A nanobody against the UPF0122 protein KBH84_02965 from Proteocatella

The target is the UPF0122 protein KBH84_02965 from Proteocatella, possibly only one domain of the full protein. The binder is a nanobody, a single antibody domain that reaches its target mainly through three loops, CDR1, CDR2 and CDR3. Residues are numbered sequentially along each chain shown, not by an antibody scheme.

Target sequence: MEIDKFVHLNKLFILYKNLLTEKQSTILEYYFGEDLSLGEISDEMSVSRQAVFDTIKRCEGILFDYESKLGLFRKETEENQKLEKIMSILDEISKDYNLKDDRIDVIRDICKELSE

Starting binder sequence: QVQLQESGGGLVQAGGSLRVSCAASGRTSSILVTAWFRQAPGKEREFLAAMSRRGRTYYGDSVRGRFTISRDYAKNSVDLQLDGLRPEDTAVYYCAAMDVAGLDRDPSYYAYWGQGTQVTVSS

This is the structural model for those sequences.
């Protein structure tokens, strides 16, 4: 499985956007939210194409640096994988023993809440 | 590190067609825009077409209607179909890639370049 850079950075942006300046966050909202050209973002922000390009490149570096130091995306990914495994095992046990217990549904709800 | 390799160039008679292909290797997940340029002898490099990661296309004015950029999922390549070729289309055709998702015709934004493939159109 290989995530393209755009998708990966968008996930980092969601996690870390409150650590960016307002200008940086606004440019990245246009960049990630729509399939806009550099010229289109430039027009929306009233800055040059070069300024838009430079801001995106700088923010990419900043977001990767935050993730290298804080690891929030990796931690979330690892936790979600464990929760999926728990739910899978719970489903297997429920099926193998034909269990109809409301506590199983409570556990599933907790796992789903934590994976969000 | 991204490497781009063009193929499909050659000699063709005026009015003919060619398909040039761009294959990428290395860290291809970093490629967010792929574009085609060309350079004829004694001329500046000319933008032909670009394709975004979502398939949005952007064409240069001089080639609109004759050239078509597309993604070949079987070959995992970005191709440029060259139709209605004229002697003035004779040039080296270059594949380029950008690691920022904004479409642009300015070659200075493209970080990765292939070595080029020669297209020669005889009269």
């Amino acid at each position: 499985m290989e995530i393209d850079k755009f998708v990966h950075l968008n996930k980092l942006f969601i996690l870390y956007k409150n650590l960016l300046t307002e200008k940086q966050s606004t440019i990245l909202e246009y960049y990630f939210g729509e399939d806009l050209s550099l010229g289109e973002i430039s027009d929306e922000m009233s800055v040059s194409r070069q300024a838009v390009f430079d801001t995106i490149k700088r923010c990419e570096g900043i977001l990767f640096d935050y993730e290298s130091k804080l690891g929030l995306f990796r931690k979330e990914t690892e936790e979600n994988q464990k929760l999926e495994k728990i739910m899978s095992i719970l489903d297997e046990i429920s099926k193998d023993y034909n269990l109809k217990d409301d506590r199983i549904d409570v556990i599933r709800d907790i796992c789903k809440e934590l994976s969000e | 590190q991204v490497q781009l390799q063009e193929s499909g160039g050659g000699l063709v008679q005026a009015g003919g067609s060619l398909r040039v292909s761009c294959a990428a290797s290395g860290r291809t997940s970093s490629i967010l825009v792929t574009a085609w340029f060309r350079q004829a002898p004694g001329k500046e490099r000319e933008f032909l077409a670009a394709m975004s990661r979502r398939g949005r296309t952007y064409y240069g004015d001089s080639v609109r209607g004759r050239f078509t950029i597309s993604r070949d999922y079987a070959k995992n390549s970005v191709d440029l179909q060259l139709d209605g070729l004229r002697p003035e289309d004779t040039a080296v055709y270059y594949c380029a890639a950008m690691d920022v998702a904004g479409l642009d015709r300015d070659p200075s934004y493209y970080a990765y370049w292939g070595q080029g493939t020669q297209v020669t159109v005889s009269s």

The structures and the binding outcomes described here are all computed; none has been measured at the bench.

In the starting model, the nanobody sits on a largely helical face of the target, with a short loop, D35 to S37, running through the middle of the site. The binder's CDR1 lies over the start of the first helix: S29 bonds to the target's E2 and K5, and L32 rests on the target's F6. CDR2 is rich in arginine and faces acidic residues. Binder R53 forms a salt bridge with target D4, R56 forms one with target E40, and S52 and R54 both meet target D35. CDR3 does the most varied work. Its D99 pairs with target K5 and K57, V100 and A101 fill a greasy patch around target F6, Y31, F53 and I56, L103 touches target S37, D104 pairs with target R49, and Y109 lies across target L38, R49, Q50 and F53.

Each trial changes the parent sequence, meaning the best design so far, and is compared with it. A change is carried forward only if the result is predicted to be better.

Trial 1. The effect of D104Y on binding is predicted to be strongly detrimental, and the parent sequence stays as it is. In the parent, binder D104 in CDR3 packs against the target's L38 and forms a salt bridge with its R49. Tyrosine is bulkier and carries no negative charge to offer that arginine. The lost charge pairing is a plausible reason for the drop, but the variant has no reliable modelled placement, so its new contacts cannot be read.

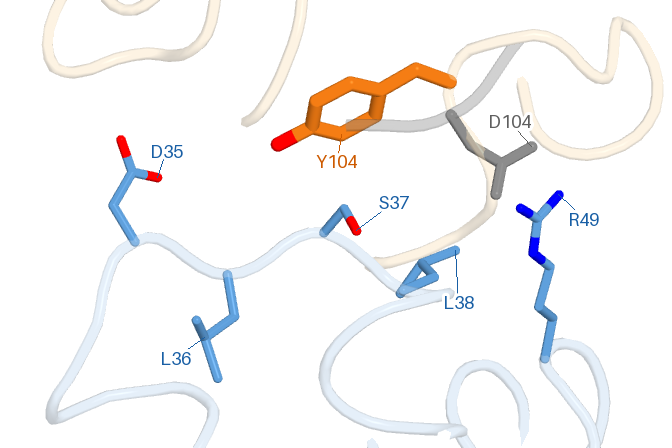
The D104Y mutation, with the old side chain in gray, the new one in orange and target residues including L38 and R49 in blue, the variant laid onto the earlier design's pose. In every panel, a dashed line is a polar contact in that particular model; only those that persist from model to model count as bonds in the text.

Trial 2. In the presence of R53W, D99T, G102Y and Y109D together, binding to the target appears greatly diminished in the prediction, and none of the four is kept. The parent's R53 pairs with target D4 and covers F6. Its D99 pairs with target K5 and K57, G102 sits only near the loop around S37, and Y109 spreads over L38, R49, Q50 and F53. D99T removes a negative charge facing two lysines, and Y109D removes an aromatic ring. Either could be costly, but the trial cannot say which mutation matters.

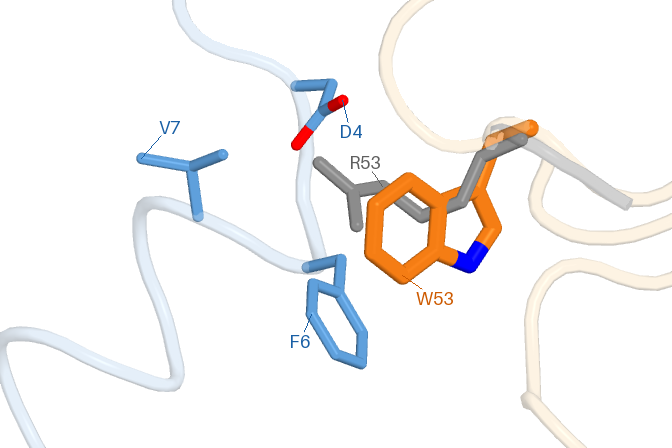
The R53W mutation near target residues D4, F6 and V7, the variant laid onto the earlier design's pose.

Trial 3. Should the binder carry L32W, its affinity for the target is predicted to fall by a wide margin, so the parent sequence keeps its leucine. Binder L32 sits in CDR1 and packs on the target's F6. Tryptophan is also greasy, so lost hydrophobic character is an unlikely explanation. Its much greater size is the likelier problem, though the model gives no dependable new pose to confirm it.

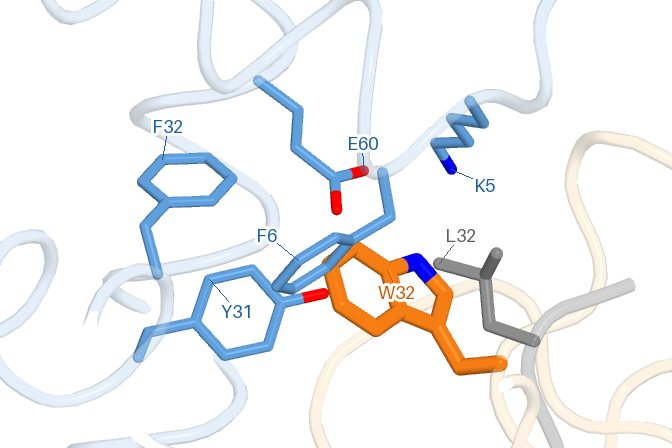
The L32W mutation near target residues including K5, F6 and Y31, the variant laid onto the earlier design's pose.

Trial 4. The effect of S29G on binding is predicted to be favorable, and the mutation is carried forward into a new parent sequence. Binder S29, in CDR1, bonds to the target's E2, packs against it, and also shares a backbone-to-backbone hydrogen bond with target K5. Glycine has no side chain, so both E2 contacts disappear while the K5 bond remains. The listed contacts therefore do not explain the improvement. They do suggest that the serine side chain is dispensable here.

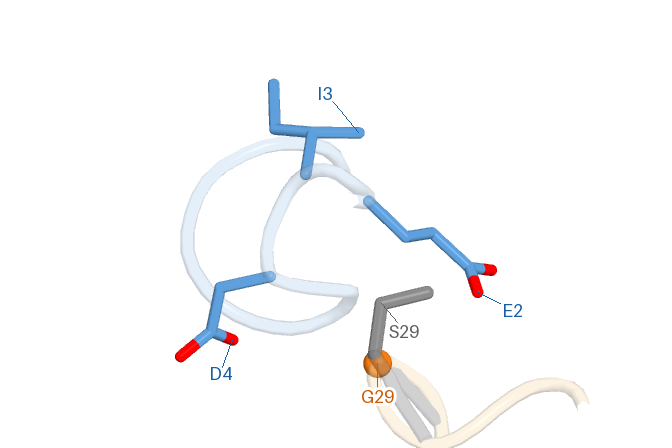
The S29G mutation near target residues E2, I3 and D4.

Trial 5. In the presence of R53H, binding to the target appears essentially unaffected in the prediction, and the parent sequence keeps R53. This CDR2 arginine has two roles, a salt bridge with target D4 and packing on target F6. Histidine keeps the packing but loses the salt bridge. Meanwhile the neighboring binder residue R54 comes to pack on F6 and bonds to the backbone of target F32. Those new contacts may offset the lost one, which would fit the level result.

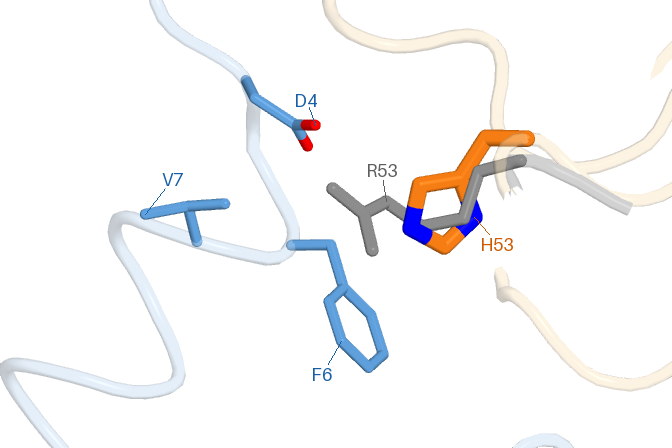
The R53H mutation near target residues D4, F6 and V7.

Trial 6. Should the binder carry S30E, R53Y, R56N and D99W at once, its affinity for the target is predicted to fall sharply, and the set is dropped. In the parent, S30 only brushes target K5, and R53 serves D4 and F6. R56 bonds to the backbone of target D35 and pairs with E40, while D99 pairs with K5 and K57. Three of these mutations remove a charge that has an opposite partner on the target, which is a reasonable suspicion for the failure. The four are not separated, so no single one can be blamed.

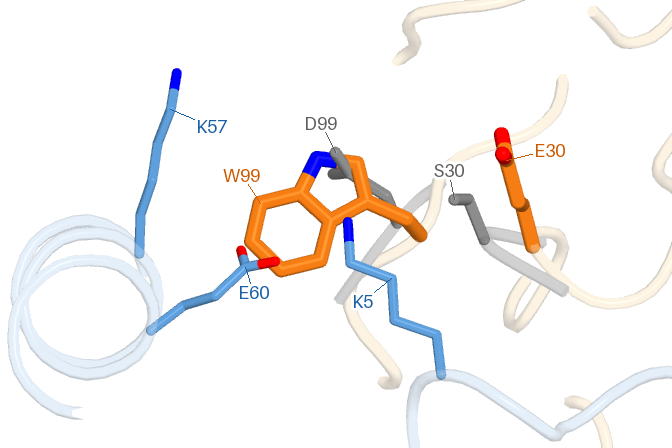
The D99W and S30E mutations near target residues K5, K57 and E60.

Trial 7. The effect of G29E, D99Q, V100F and A101I on binding is predicted to be strongly detrimental, and the parent sequence is unchanged. G29 holds its backbone bond with target K5, and D99 pairs with K5 and K57. V100 nestles among target Y31, F53, I56 and K57, while A101 packs on F6 and Y31 and makes a backbone bond to Y31. Glutamine is polar but uncharged, so it cannot replace D99's pairing with the lysines. The larger side chains at 100 and 101 may also crowd the patch, and the trial does not separate these possibilities.

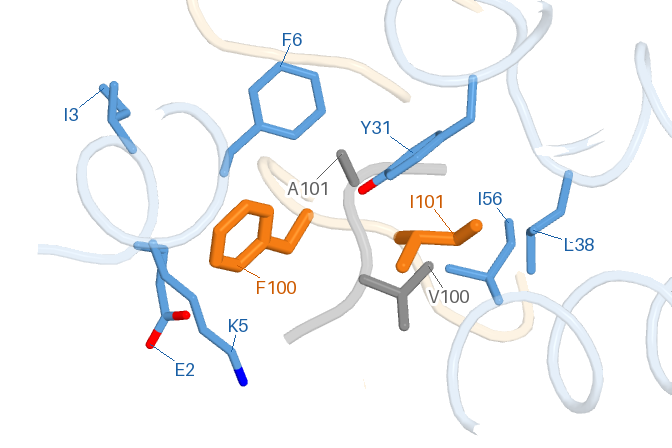
The A101I and V100F mutations near target residues including F6, Y31, L38 and I56.

Trial 8. In the presence of S52K, binding to the target appears greatly diminished in the prediction, so serine stays in the parent sequence. Binder S52 is a small CDR2 residue that makes a hydrogen bond to the target's D35. On charge alone, lysine might be expected to suit an aspartate. The model instead loses any trustworthy placement of the binder, perhaps because the long side chain does not fit where a small one does.

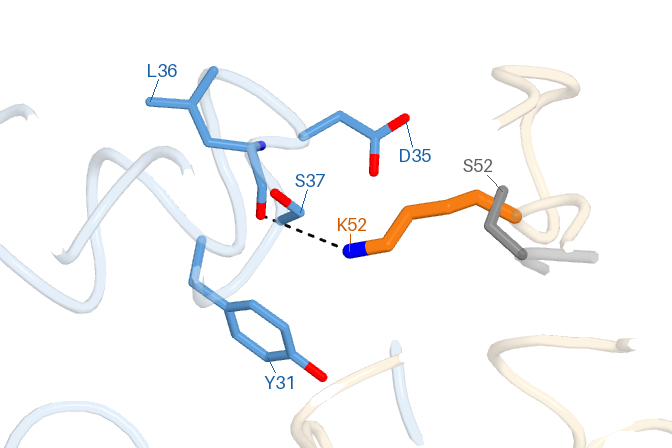
The S52K mutation near target residues Y31, D35, L36 and S37.

Trial 9. Should the binder carry G29D, L32G, R53K and R54D together, its affinity for the target is predicted to fall heavily, and nothing is carried forward. G29 bonds through its backbone to target K5, L32 packs on F6, R53 serves D4 and F6, and R54 lies against D35. R54D sets one negative charge near another, and L32G strips away the side chain that covers F6. Both are credible contributors, but the combination does not tell them apart.

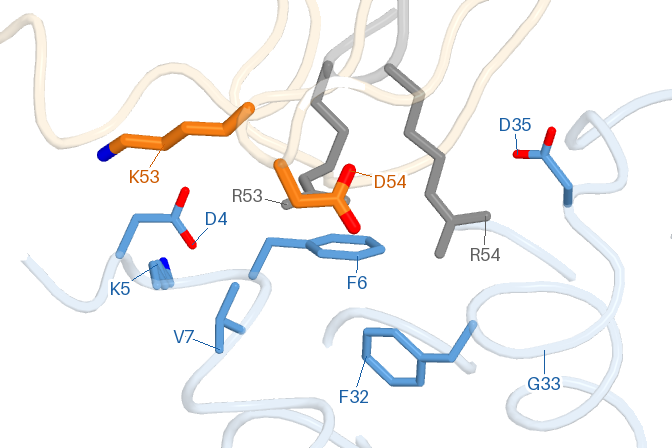
The R53K and R54D mutations near target residues including D4, F6 and D35.

Trial 10. The effect of G26P on binding is predicted to be neutral, and the parent sequence keeps its glycine. Binder G26 lies at the outer edge of CDR1, where it comes only loosely near target E2. Proline makes no lasting contact with the target either. With so little at stake at this position, a level result is unsurprising.

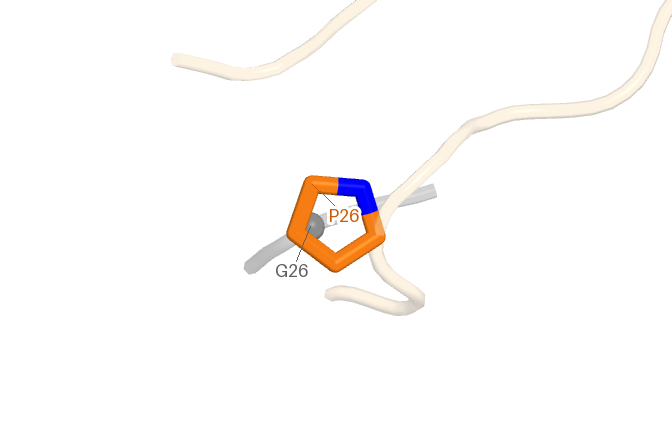
The G26P mutation, with no target residue close enough to be drawn.

Trial 11. In the presence of D99S, binding to the target appears greatly diminished in the prediction, and D99 remains in the parent sequence. This CDR3 aspartate makes a backbone hydrogen bond to target K5 and salt bridges to both K5 and K57. Serine is small and polar but has no charge, so the loss of pairing with two lysines is the natural inference. Here the position is changed alone, which makes D99 a stronger suspect in the earlier combinations that replaced it.

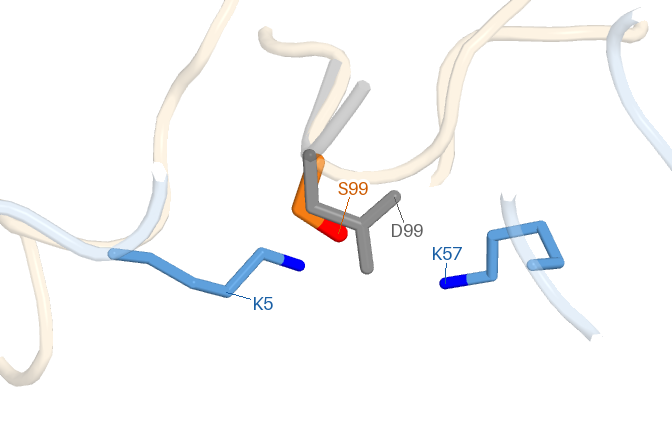
The D99S mutation near target residues K5 and K57, the variant laid onto the earlier design's pose.

Trial 12. Should the binder carry R56K, its affinity for the target is predicted to fall, though less drastically than with D99S, and the arginine is retained. The parent's R56 bonds to the backbone of target D35, packs against that residue, and forms a salt bridge with target E40. Lysine preserves the bond and the salt bridge but not the packing. The loss of arginine's broader contact may explain the drop, although that is a modest difference on which to rest a firm conclusion.

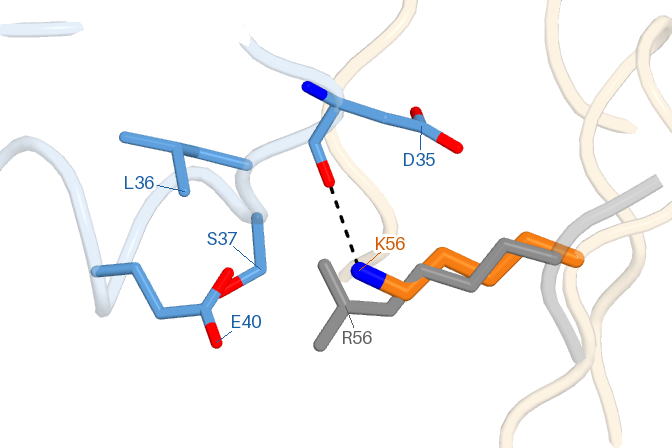
The R56K mutation near target residues D35, L36, S37 and E40.

Trial 13. The effect of L103P on binding is predicted to be strongly detrimental, and the parent sequence keeps L103. In the current parent, this CDR3 leucine packs on target S37 and shares a backbone-to-backbone hydrogen bond with target L38. Proline stiffens the chain, which plausibly disturbs a residue that engages the target through its backbone. The variant has no settled modelled pose in which to check this.

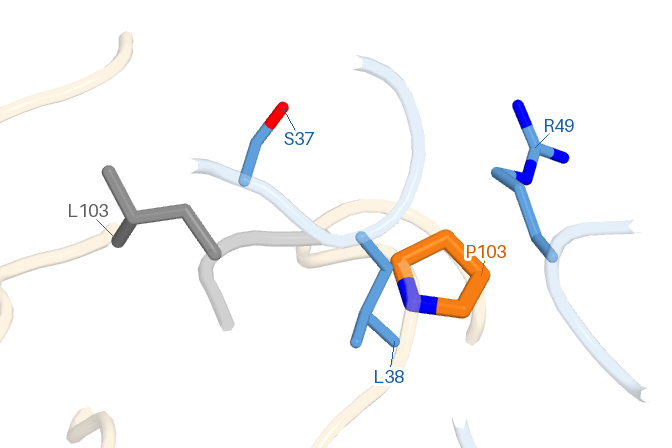
The L103P mutation near target residues S37, L38 and R49, the variant laid onto the earlier design's pose.

Trial 14. In the presence of Y109F, binding to the target appears enhanced in the prediction, and the mutation joins S29G in the parent sequence. Binder Y109 packs on target L38, R49, Q50 and F53, and its side chain bonds to the backbone of Q50. Phenylalanine lacks the hydroxyl and loses that bond, yet keeps all the packing. Elsewhere in CDR3, binder D106 gains a salt bridge with target R49. The aromatic ring seems to matter more here than the hydroxyl.

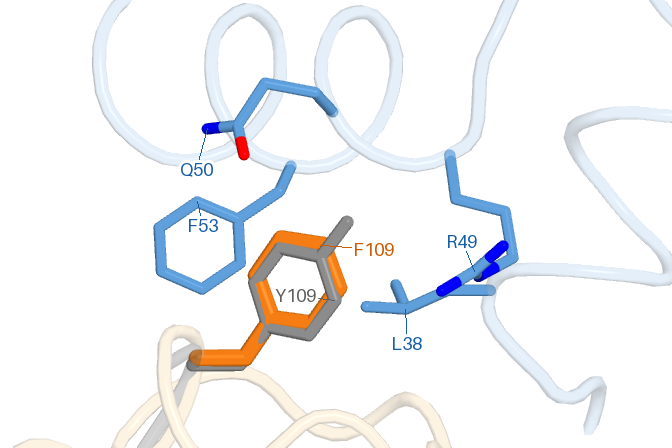
The Y109F mutation near target residues L38, R49, Q50 and F53.

Trial 15. Should the binder carry R56H, A101R, L103S and F109M together, its affinity for the target is predicted to fall by a wide margin, and the parent sequence stands. R56 holds the backbone of target D35 and pairs with E40, and A101 sits against F6 and Y31. L103 touches S37 and bonds to the backbone of L38, while F109 covers L38, R49, Q50 and F53. A101R pushes a long, charged side chain toward a greasy patch, a likely source of trouble. The other three mutations remain possible culprits.

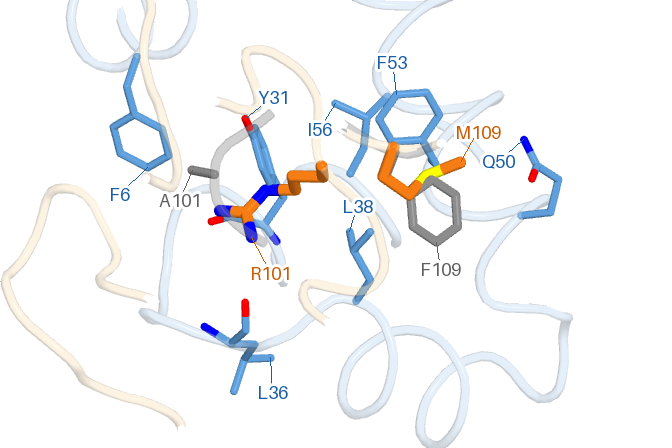
The A101R and F109M mutations near target residues including F6, Y31, L38 and F53, the variant laid onto the earlier design's pose.

Trial 16. The effect of S52N on binding is predicted to be neutral, and on this result the parent sequence keeps serine. The hydrogen bond to target D35 is present before and after. Asparagine is somewhat larger than serine but still compact, polar and uncharged, which probably explains why it is tolerated where lysine is not.

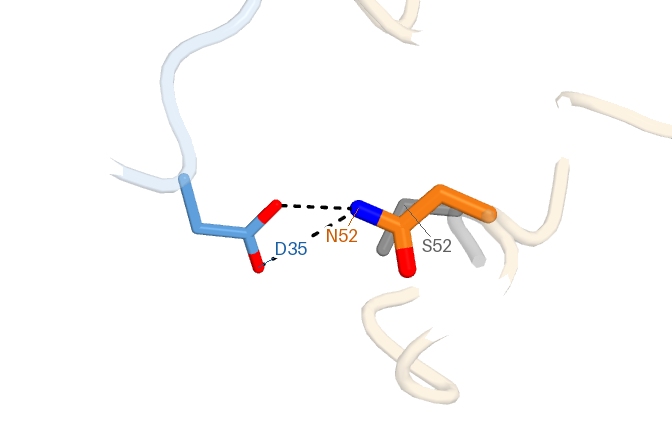
The S52N mutation near target residue D35.

Trial 17. In the presence of S30R, R56L, A101Q and G102R, binding to the target appears greatly diminished in the prediction, and all four are discarded. S30 lies loosely near target K5, and R56 bonds to the backbone of D35 and pairs with E40. A101 packs on F6 and Y31, while G102 sits close to the loop around S37 without a firm contact. R56L gives up the positive charge that faces E40, which is one plausible cost. The trial does not isolate it from the rest.

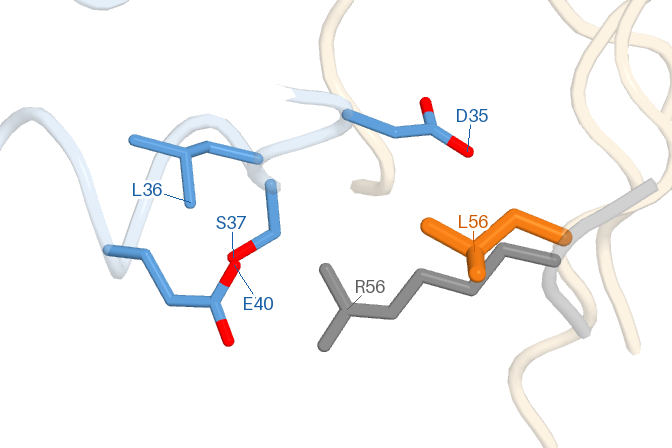
The R56L mutation near target residues D35, L36, S37 and E40, the variant laid onto the earlier design's pose.

Trial 18. Should the binder carry S52N, G102A, L103A and S108K together, its affinity for the target is predicted to rise, and all four enter the parent sequence. N52 keeps the bond to target D35. A102 now packs on target Y31, S37 and L38, where glycine had no firm contact. A103 gives up the packing on S37 but keeps its backbone bond with L38, and K108 gains a hydrogen bond to Q50. Binder Y58 also comes to rest on S37, while D106 loses its salt bridge with R49. S52N alone was level, so the gain probably depends on the other mutations, but their shares cannot be divided.

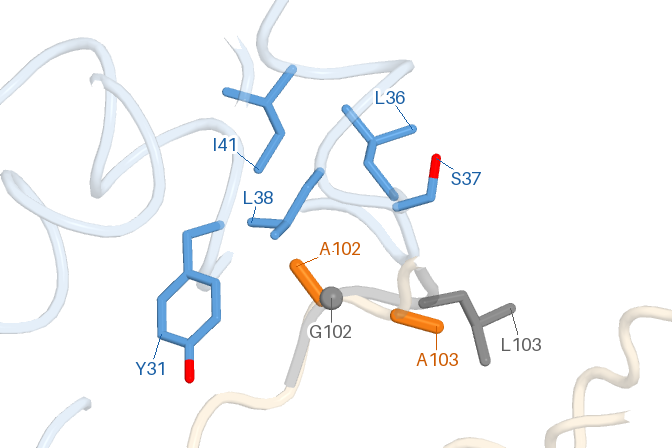
The G102A and L103A mutations near target residues Y31, L36, S37, L38 and I41.

Trial 19. The effect of S30E on binding is predicted to be neutral, and S30 stays. This CDR1 serine has only a loose approach to target K5. Glutamate carries the charge that might attract a lysine, yet it forms no lasting contact in the model. The result also makes S30E an unlikely sole cause of the collapse seen when it was combined with R53Y, R56N and D99W.

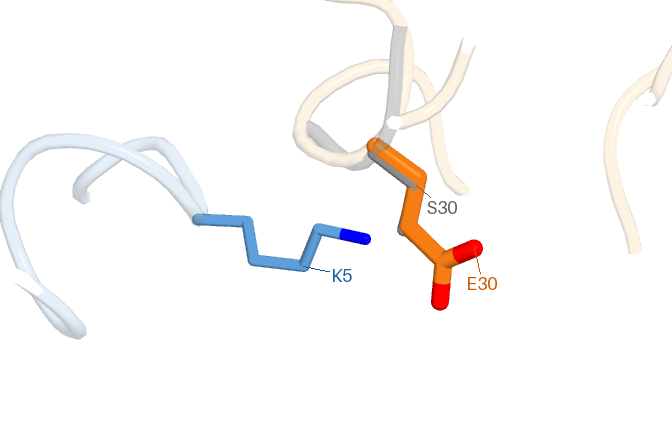
The S30E mutation near target residue K5.

The overall best is the design from Trial 18, which carries S29G, S52N, G102A, L103A, S108K and Y109F relative to the start. Its predicted improvement over the starting design is large, and its modelled interface is confident.

Final binder sequence: QVQLQESGGGLVQAGGSLRVSCAASGRTGSILVTAWFRQAPGKEREFLAAMNRRGRTYYGDSVRGRFTISRDYAKNSVDLQLDGLRPEDTAVYYCAAMDVAAADRDPKFYAYWGQGTQVTVSS

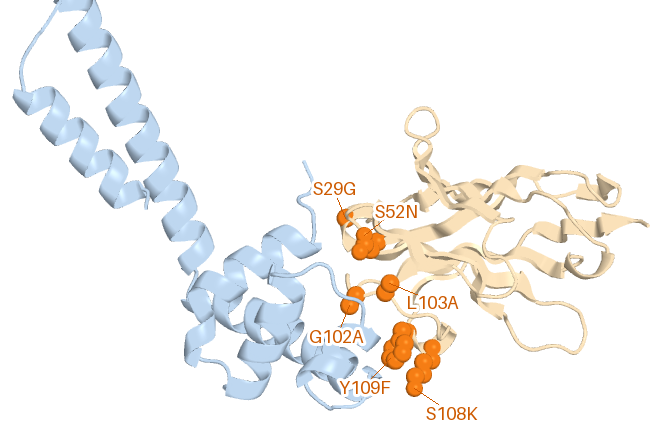
The whole final complex, with the target in pale blue, the binder in pale orange and the side chains that differ from the start shown as orange spheres.

What does this target want from a binder? The predictions favor a negative charge at binder position 99, facing target K5 and K57. Serine there is strongly unfavorable by itself, and every combination that replaces D99 also fails. Aspartate is likewise favored at 104, opposite target R49, where tyrosine does badly. At 56, arginine is the best choice tried, bonding to the backbone of target D35 and pairing with E40. Even lysine is predicted to be weaker, while asparagine, histidine and leucine appear only in failed combinations.

The greasy contacts depend on size as well as character. Leucine at 32 suits target F6, whereas tryptophan does not. Position 109 favors a phenylalanine ring across target L38, R49, Q50 and F53. V100 and A101 are best left small and hydrophobic, though their replacements were never tested alone. Alanine at 102 and 103 and lysine at 108 belong to a successful set, so their separate values remain open. Proline at 103 is best avoided.

At 52, a compact polar residue, serine or asparagine, keeps the bond to target D35, and lysine is a poor choice. Glycine is preferred to serine at 29, for reasons the contacts leave unclear. Position 53 accepts histidine as well as arginine; tryptophan, tyrosine and lysine fail there only in company. R54D also fails only in a group, but a negative charge beside target D35 is a doubtful choice. Positions 26 and 30, at the edge of the interface, tolerate the single changes tried and offer little predicted gain.